The target is the bacterial [ribosomal protein bS18]-alanine N-acetyltransferase, which acetylates the N-terminus of ribosomal protein bS18. The site covers its N-terminal strand and the following loop, along with neighboring strands and helices.

Target sequence: MELITGVRPMIGKDIEEVARLERVCFSEYWSENLIRSGLDSRLDTYFVYQDHDRILGYSIIRVLADEGEIQRIAVYPNYRRQGIARKLMDAMVSFSKTRGVRAIALEVRESNEGARKLYESYGFRQEAVRKGYYHSPQEDAVIMWNREI

Starting nanobody (VHH) sequence: QVQLQESGGGLVQAGGSLRLSCAASGRTSSLEEYGWFRKAPGKEREFVAAILPLFDFAYYADSVKGRFAFSRDNAKNTVYLQMNSLKPEDTAVYYCVAIRRFTADIDDPDEYEYWGQGTQVTVSS

Computed backbone of the complex, before any changes:
Amino acid sequence: MELITGVRPMIGKDIEEVARLERVCFSEYWSENLIRSGLDSRLDTYFVYQDHDRILGYSIIRVLADEGEIQRIAVYPNYRRQGIARKLMDAMVSFSKTRGVRAIALEVRESNEGARKLYESYGFRQEAVRKGYYHSPQEDAVIMWNREI
Amino acid sequence: QVQLQESGGGLVQAGGSLRLSCAASGRTSSLEEYGWFRKAPGKEREFVAAILPLFDFAYYADSVKGRFAFSRDNAKNTVYLQMNSLKPEDTAVYYCVAIRRFTADIDDPDEYEYWGQGTQVTVSS
């Protein structure tokens, strides 16, 4: 059956639309070529949230051995607070379990309270701070882990 | 390793329906993606549909969207392609395919590791 709305793995024909989403969501956005390279990676899995013919969000998880790392998660600003980020998180966590992942890590801007609360609701906890990690503007990163996947 | 066996092909009049089946055997728990390709005489192999079992999601070529439905029966390690509103242009040998790791290049036949023998579908006008 064909999904009209939901999360699915990203495919090659999604690249241009995801590149547009990147440019809206990040001051230091990833190029189309970098996104294409990531789709060829055996370690990285890309997910998109599709609503009919539109992609409204995407995420990336890297899996190496029994650990996962969330590389990216983005939702169009106008579509936030509608549960899209949670659906992307659910997909990444479920995928990780099928691959034998036992712990997942991520980095997030210290000031991003909404994202930190979302991650806390998924069992992530702060374990470290990396000073000056982000740019435009410069900001510390909080390193968060869920060690009970 | 993995063997794929198609069935359900045949001759049908335009506007008719057929249901193709593909039974997988061997180490099927390692498979992350199933697909269907077709080959008509004088044409290259053409992507028809792919399904990702873990996500219960199917992708379709534009030429078949709305007419074909891809599904599976987990208990039997079998995938199905329901083909409705068939047209003479759908005449081809249909191949079931599978791969152990999902590929974002779903329409590239060289990405698929396992191929069935093919089943002929002929749609008469």

Numbering runs sequentially along each chain and follows no antibody scheme. All structures here are predictions, and each outcome is computed from the modelled interface rather than measured.

R101G, in the binder's CDR3, is predicted to be strongly helpful. R101 sits close to target R99, placing like charges together, whereas glycine only grazes that residue. Relief of repulsion is the likely benefit, though the pose also shifts. Binder F55, Y59 and F102 gain contact with target R8, K13 and T45, respectively, while binder L54 leaves target T98, and Y59 gives up target R8 and its hydrogen bond to the P9 backbone. This variant becomes the baseline.

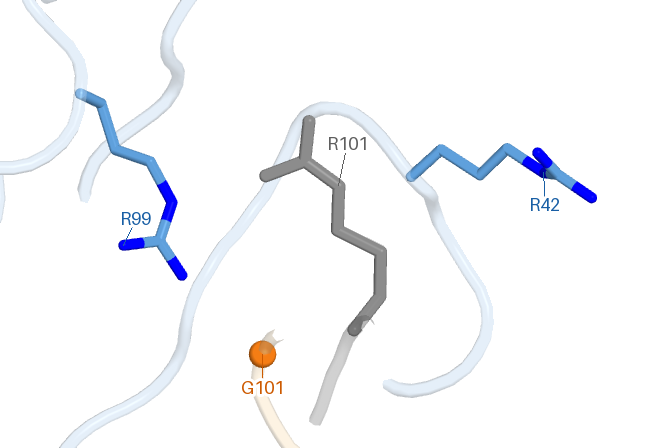
R101G near target R42 and R99, with the old side chain gray, the new residue orange and target residues blue. The close-ups each come from a single predicted structure, whose polar contacts are dashed; the text goes by what most predictions agree on, which may be fewer bonds.

F55L, in CDR2, is computed to be highly unfavorable. The phenylalanine rests against target R8, P9 and F47, and with leucine the binder cannot be placed reliably. Leucine is still hydrophobic, so this patch probably needs the reach and flat face of an aromatic ring.

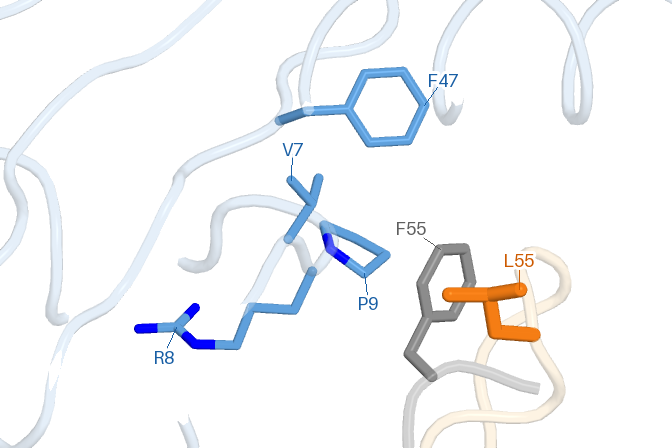
F55L beside target V7, R8, P9 and F47.

F57D, also in CDR2, comes out far behind in the prediction. F57 lies against target R8 and I11, and the aspartate variant has no dependable binding pose. Although an acid could in principle pair with R8, that apparently cannot replace a large nonpolar surface.

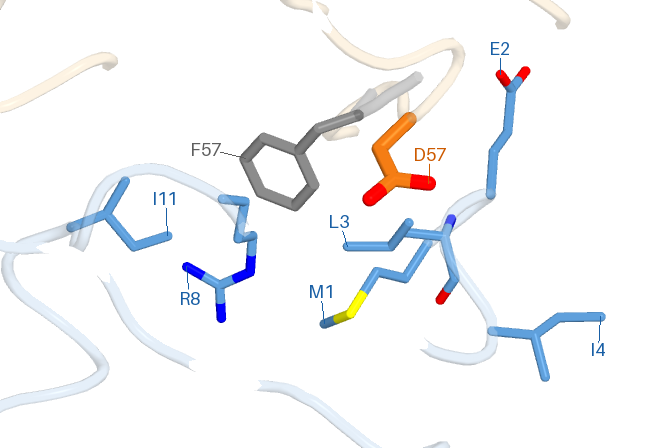
F57D laid onto the earlier design's pose, near target L3, I4, R8 and I11.

F55Y is expected to enhance affinity. Tyrosine meets the same target residues as phenylalanine, R8, P9 and F47, which fits a need for a ring here. The contacts do not show why the added hydroxyl helps. F55Y joins R101G in the baseline.

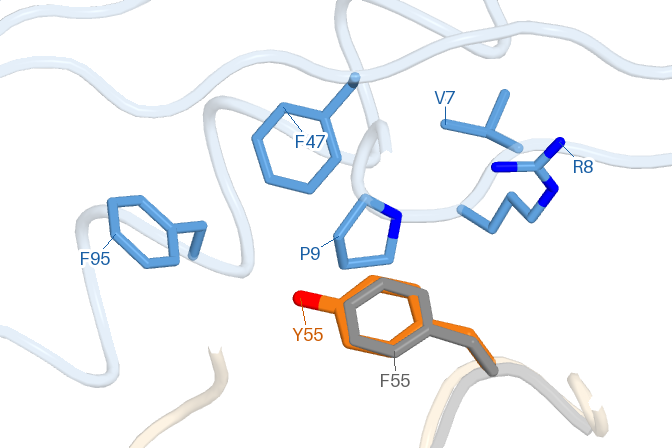
F55Y beside target R8, P9, F47 and F95.

I106M, in CDR3, is markedly inferior by the score. Both side chains touch target I11, so the contacts leave the drop unexplained. One possibility is that stiff, branched isoleucine fits there at less cost than flexible methionine.

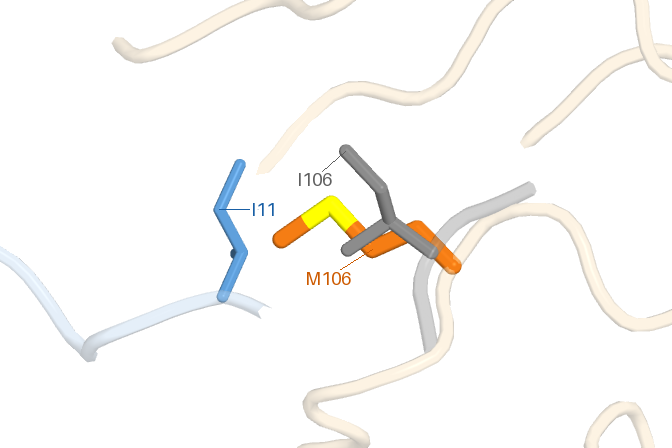
I106M next to target I11.

L52Y+Y55F+A104P, spanning CDR2 and CDR3, comes out ahead in the prediction. Y52 keeps leucine's contact with target P9 and extends to R8, whose long side chain can lie along a ring. The restored F55 holds target P9 and F47 but trades R8 for A91. P104, like alanine, sits against target I11 and L39 and makes a backbone-to-backbone hydrogen bond with G12.

The pose moves as well, bringing binder L54 onto target S94 and T98, while binder F57 gains target G6 and loses I11. This variant alone cannot apportion the benefit among its mutations. All three pass into the baseline, which now differs from the start by L52Y+R101G+A104P.

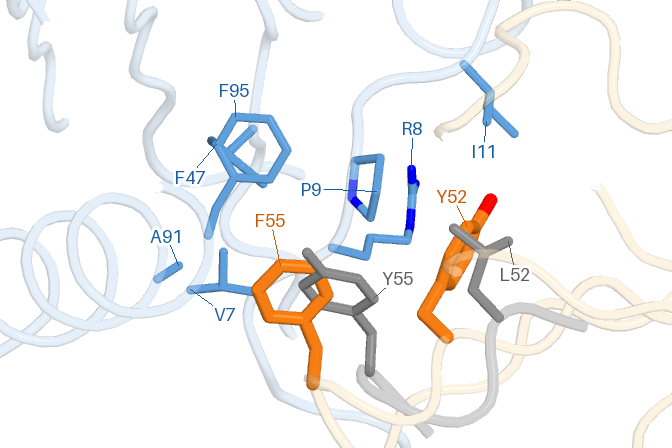
Y55F and L52Y among target R8, P9, F47 and A91.

P104H is predicted to be harmless, with no real gain, so proline stays. Histidine preserves the packing against target I11 and L39 and the hydrogen bond to G12. Because that bond uses main-chain atoms, it can plausibly survive quite different side chains.

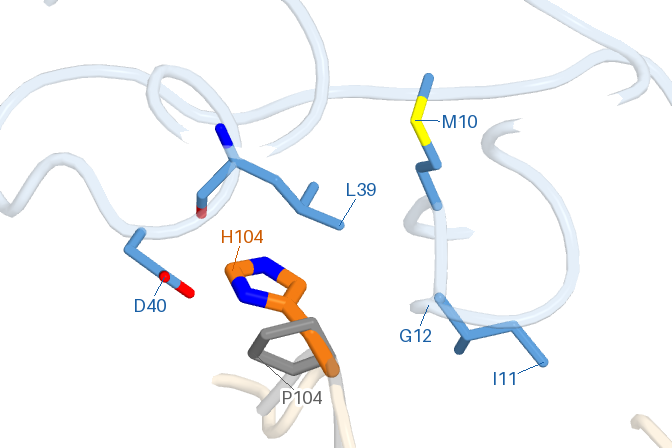
P104H near target I11, G12, L39 and D40.

Y59R+F102S+P104S is expected to reduce affinity sharply. In the baseline, binder Y59 covers target R8 and I11, binder F102 covers target P9, T45 and F95, and binder P104 meets target I11, G12 and L39. The variant yields no trustworthy pose. Removing two rings and putting a positive charge near target R8 could both contribute, but their effects are not separated here.

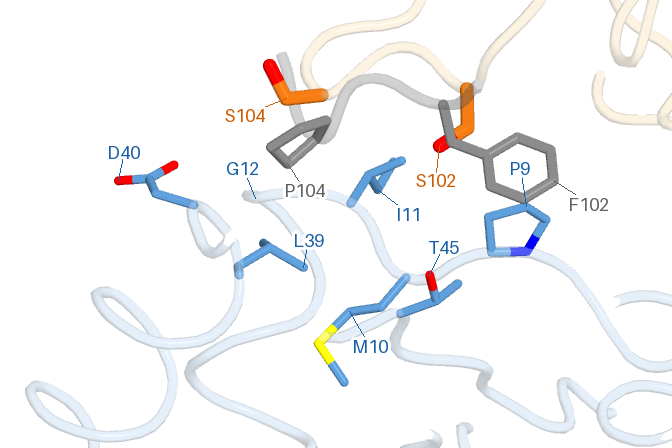
P104S and F102S near target P9, I11, G12, L39 and T45.

E32Y, in CDR1, is predicted to be very harmful. E32 forms a salt bridge with target R99 and a hydrogen bond with T98, and with tyrosine the docking becomes uncertain. A bulky neutral ring cannot supply the charge pair, which probably helps locate the binder against this helix.

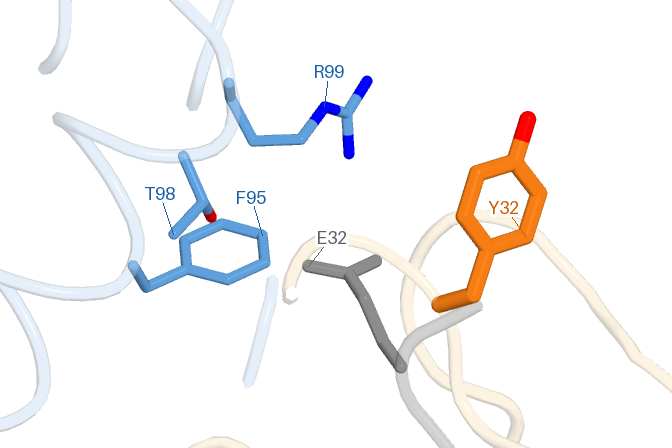
E32Y beside target F95, T98 and R99.

F57L is far inferior by the score. In the current baseline, the ring spreads across target I4, T5, G6, R8 and Q50, whereas leucine retains only R8. The salt bridge from binder framework residue K65 to target D53 disappears too. A broad ring seems better suited to lying along this strand.

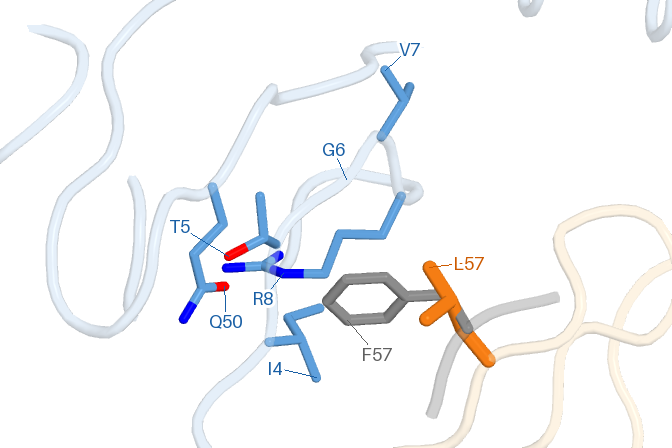
F57L along target I4, T5, G6, R8 and Q50.

D107S, in CDR3, is computed to be strongly unfavorable. D107 only brushes target K13, and serine has no lasting contact with the target. Elsewhere, binder Y52 loses target R8 and binder F57 loses target G6 and Q50. New packing of binder E32 on target F95 and a hydrogen bond from binder Y59 to target R8 do not compensate. The aspartate may matter through longer-range attraction to K13 or by supporting the loop's shape.

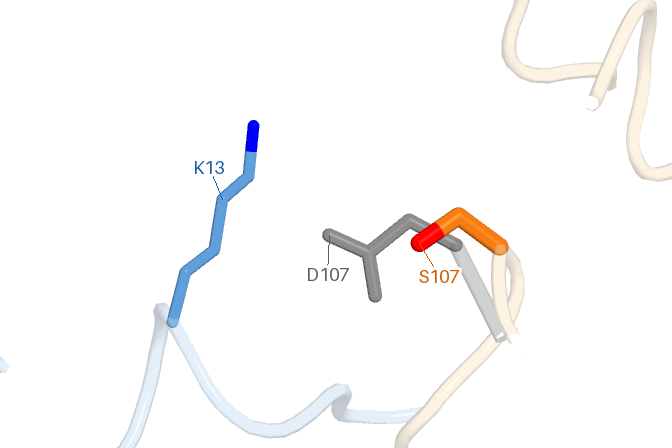
D107S near target K13.

F102Y, in CDR3, comes out about level in the prediction and is not carried forward. Tyrosine keeps target P9 and F95 but no longer packs against T45. The ring appears to do the main work, with the hydroxyl simply tolerated.

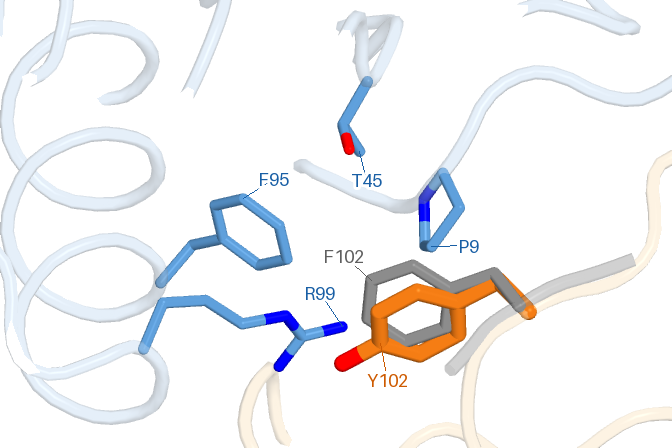
F102Y among target P9, T45, F95 and R99.

D107P is expected to reduce affinity greatly. The glancing contact with target K13 goes, binder Y52 again leaves target R8, and binder F57 leaves target G6 and Q50, while binder E32 gains target F95. Such similar results from serine and proline suggest that the problem is the loss of aspartate itself.

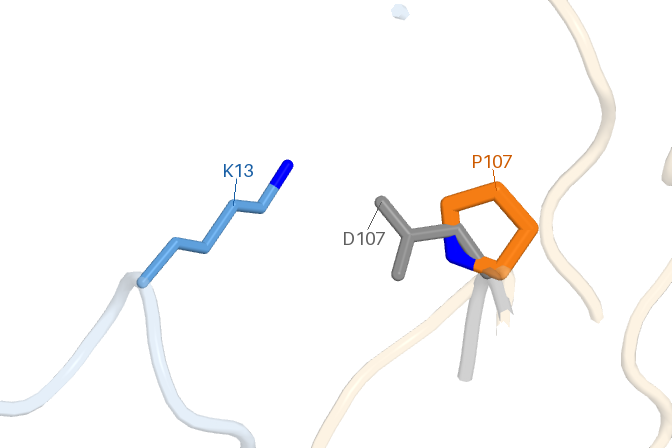
D107P near target K13.

F57V is computed to be unfavorable. Valine merely skims target I4, V7 and R8, where phenylalanine lies against the strand and reaches Q50. This again suggests a need for the ring, although the contacts do not explain why valine costs less than leucine.

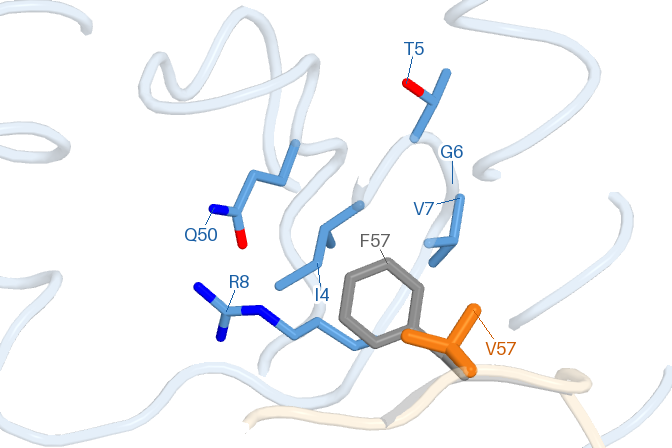
F57V along target I4, G6, V7, R8 and Q50.

F102S on its own is predicted to be severely harmful. Serine hardly reaches target P9 and gives up T45 and F95, presumably leaving a largely nonpolar patch uncovered. This mutation could be enough to account for the result of Y59R+F102S+P104S, though that does not show its companions to be harmless.

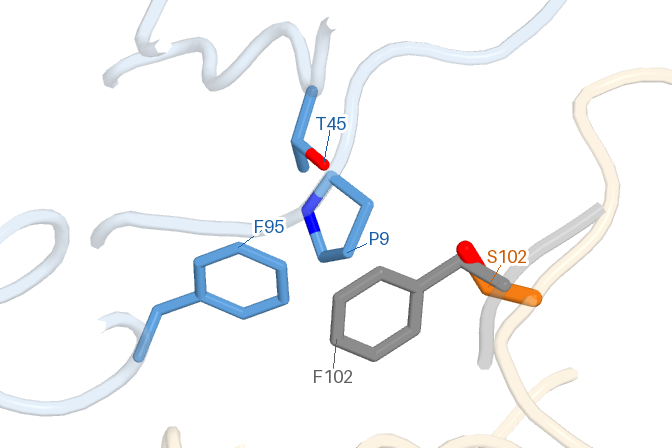
F102S facing target P9, T45 and F95.

F102V falls far behind in the prediction. Valine holds target P9 but misses T45 and F95, and the binder shifts. Binder E32 loses its salt bridge to target R99, and binder Y52 and L54 leave target R8 and T98, respectively. Contacts gained by binder E32 with target F95 and by binder F55 with target V7 do not make up for this. Taken with serine and tyrosine, valine suggests that position 102 needs a ring's size as well as hydrophobicity.

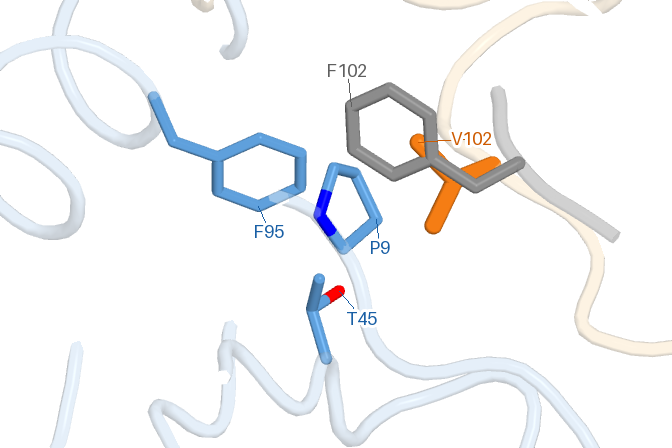
F102V facing target P9, T45 and F95.

P104A, a return to the starting residue, is computed to be neutral, and the baseline keeps proline. Alanine makes the same contacts with target I11, L39 and the G12 backbone. Proline therefore seems dispensable, which points to L52Y as the likeliest source of the gain from L52Y+Y55F+A104P.

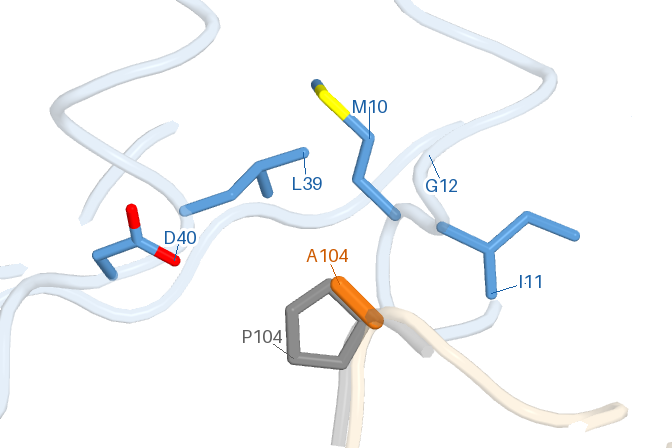
P104A near target I11, G12, L39 and D40.

Y52R, in CDR2, is greatly inferior by the score. Tyrosine lies against target R8 and P9, and with arginine no convincing pose emerges. The likely reasons are the loss of ring packing and a new positive charge beside R8.

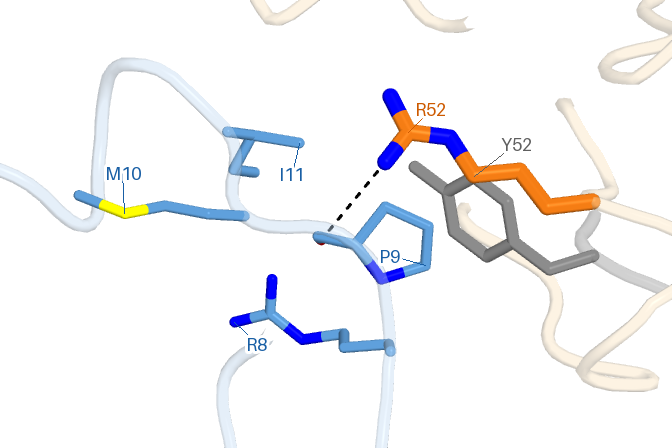
Y52R beside target R8, P9, M10 and I11.

The best design overall is L52Y+R101G+A104P. It comes out far ahead of the start in the prediction, and its interface is modelled with confidence.

Final sequence: QVQLQESGGGLVQAGGSLRLSCAASGRTSSLEEYGWFRKAPGKEREFVAAIYPLFDFAYYADSVKGRFAFSRDNAKNTVYLQMNSLKPEDTAVYYCVAIRGFTPDIDDPDEYEYWGQGTQVTVSS

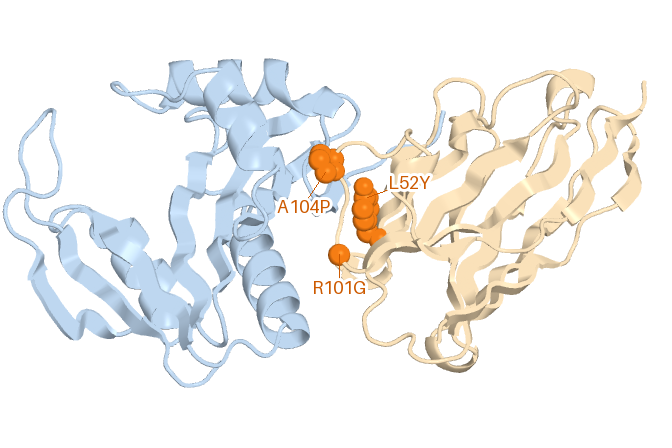
The final complex, with the target pale blue, the binder pale orange and side chains that differ from the start as orange spheres.

Against this target, the predictions favor aromatic rings around target R8 and P9. Binder Y52 covers both, F57 lies along the N-terminal strand, and positions 55 and 102 link target P9 to F47 and F95, respectively. Those last two positions accept phenylalanine or tyrosine. At target I11, binder position 106 prefers isoleucine to methionine, while position 104 keeps its backbone bond to target G12 with alanine, proline or histidine.

The predictions also favor acidic binder residues near the target's basic ones, with E32 at target R99 and D107 near target K13, and they prefer glycine to arginine at binder position 101. They argue against swapping the interface rings for aliphatic or small polar side chains, placing positive charge beside target R8 or R99, and discarding binder D107 merely because it makes so little direct contact.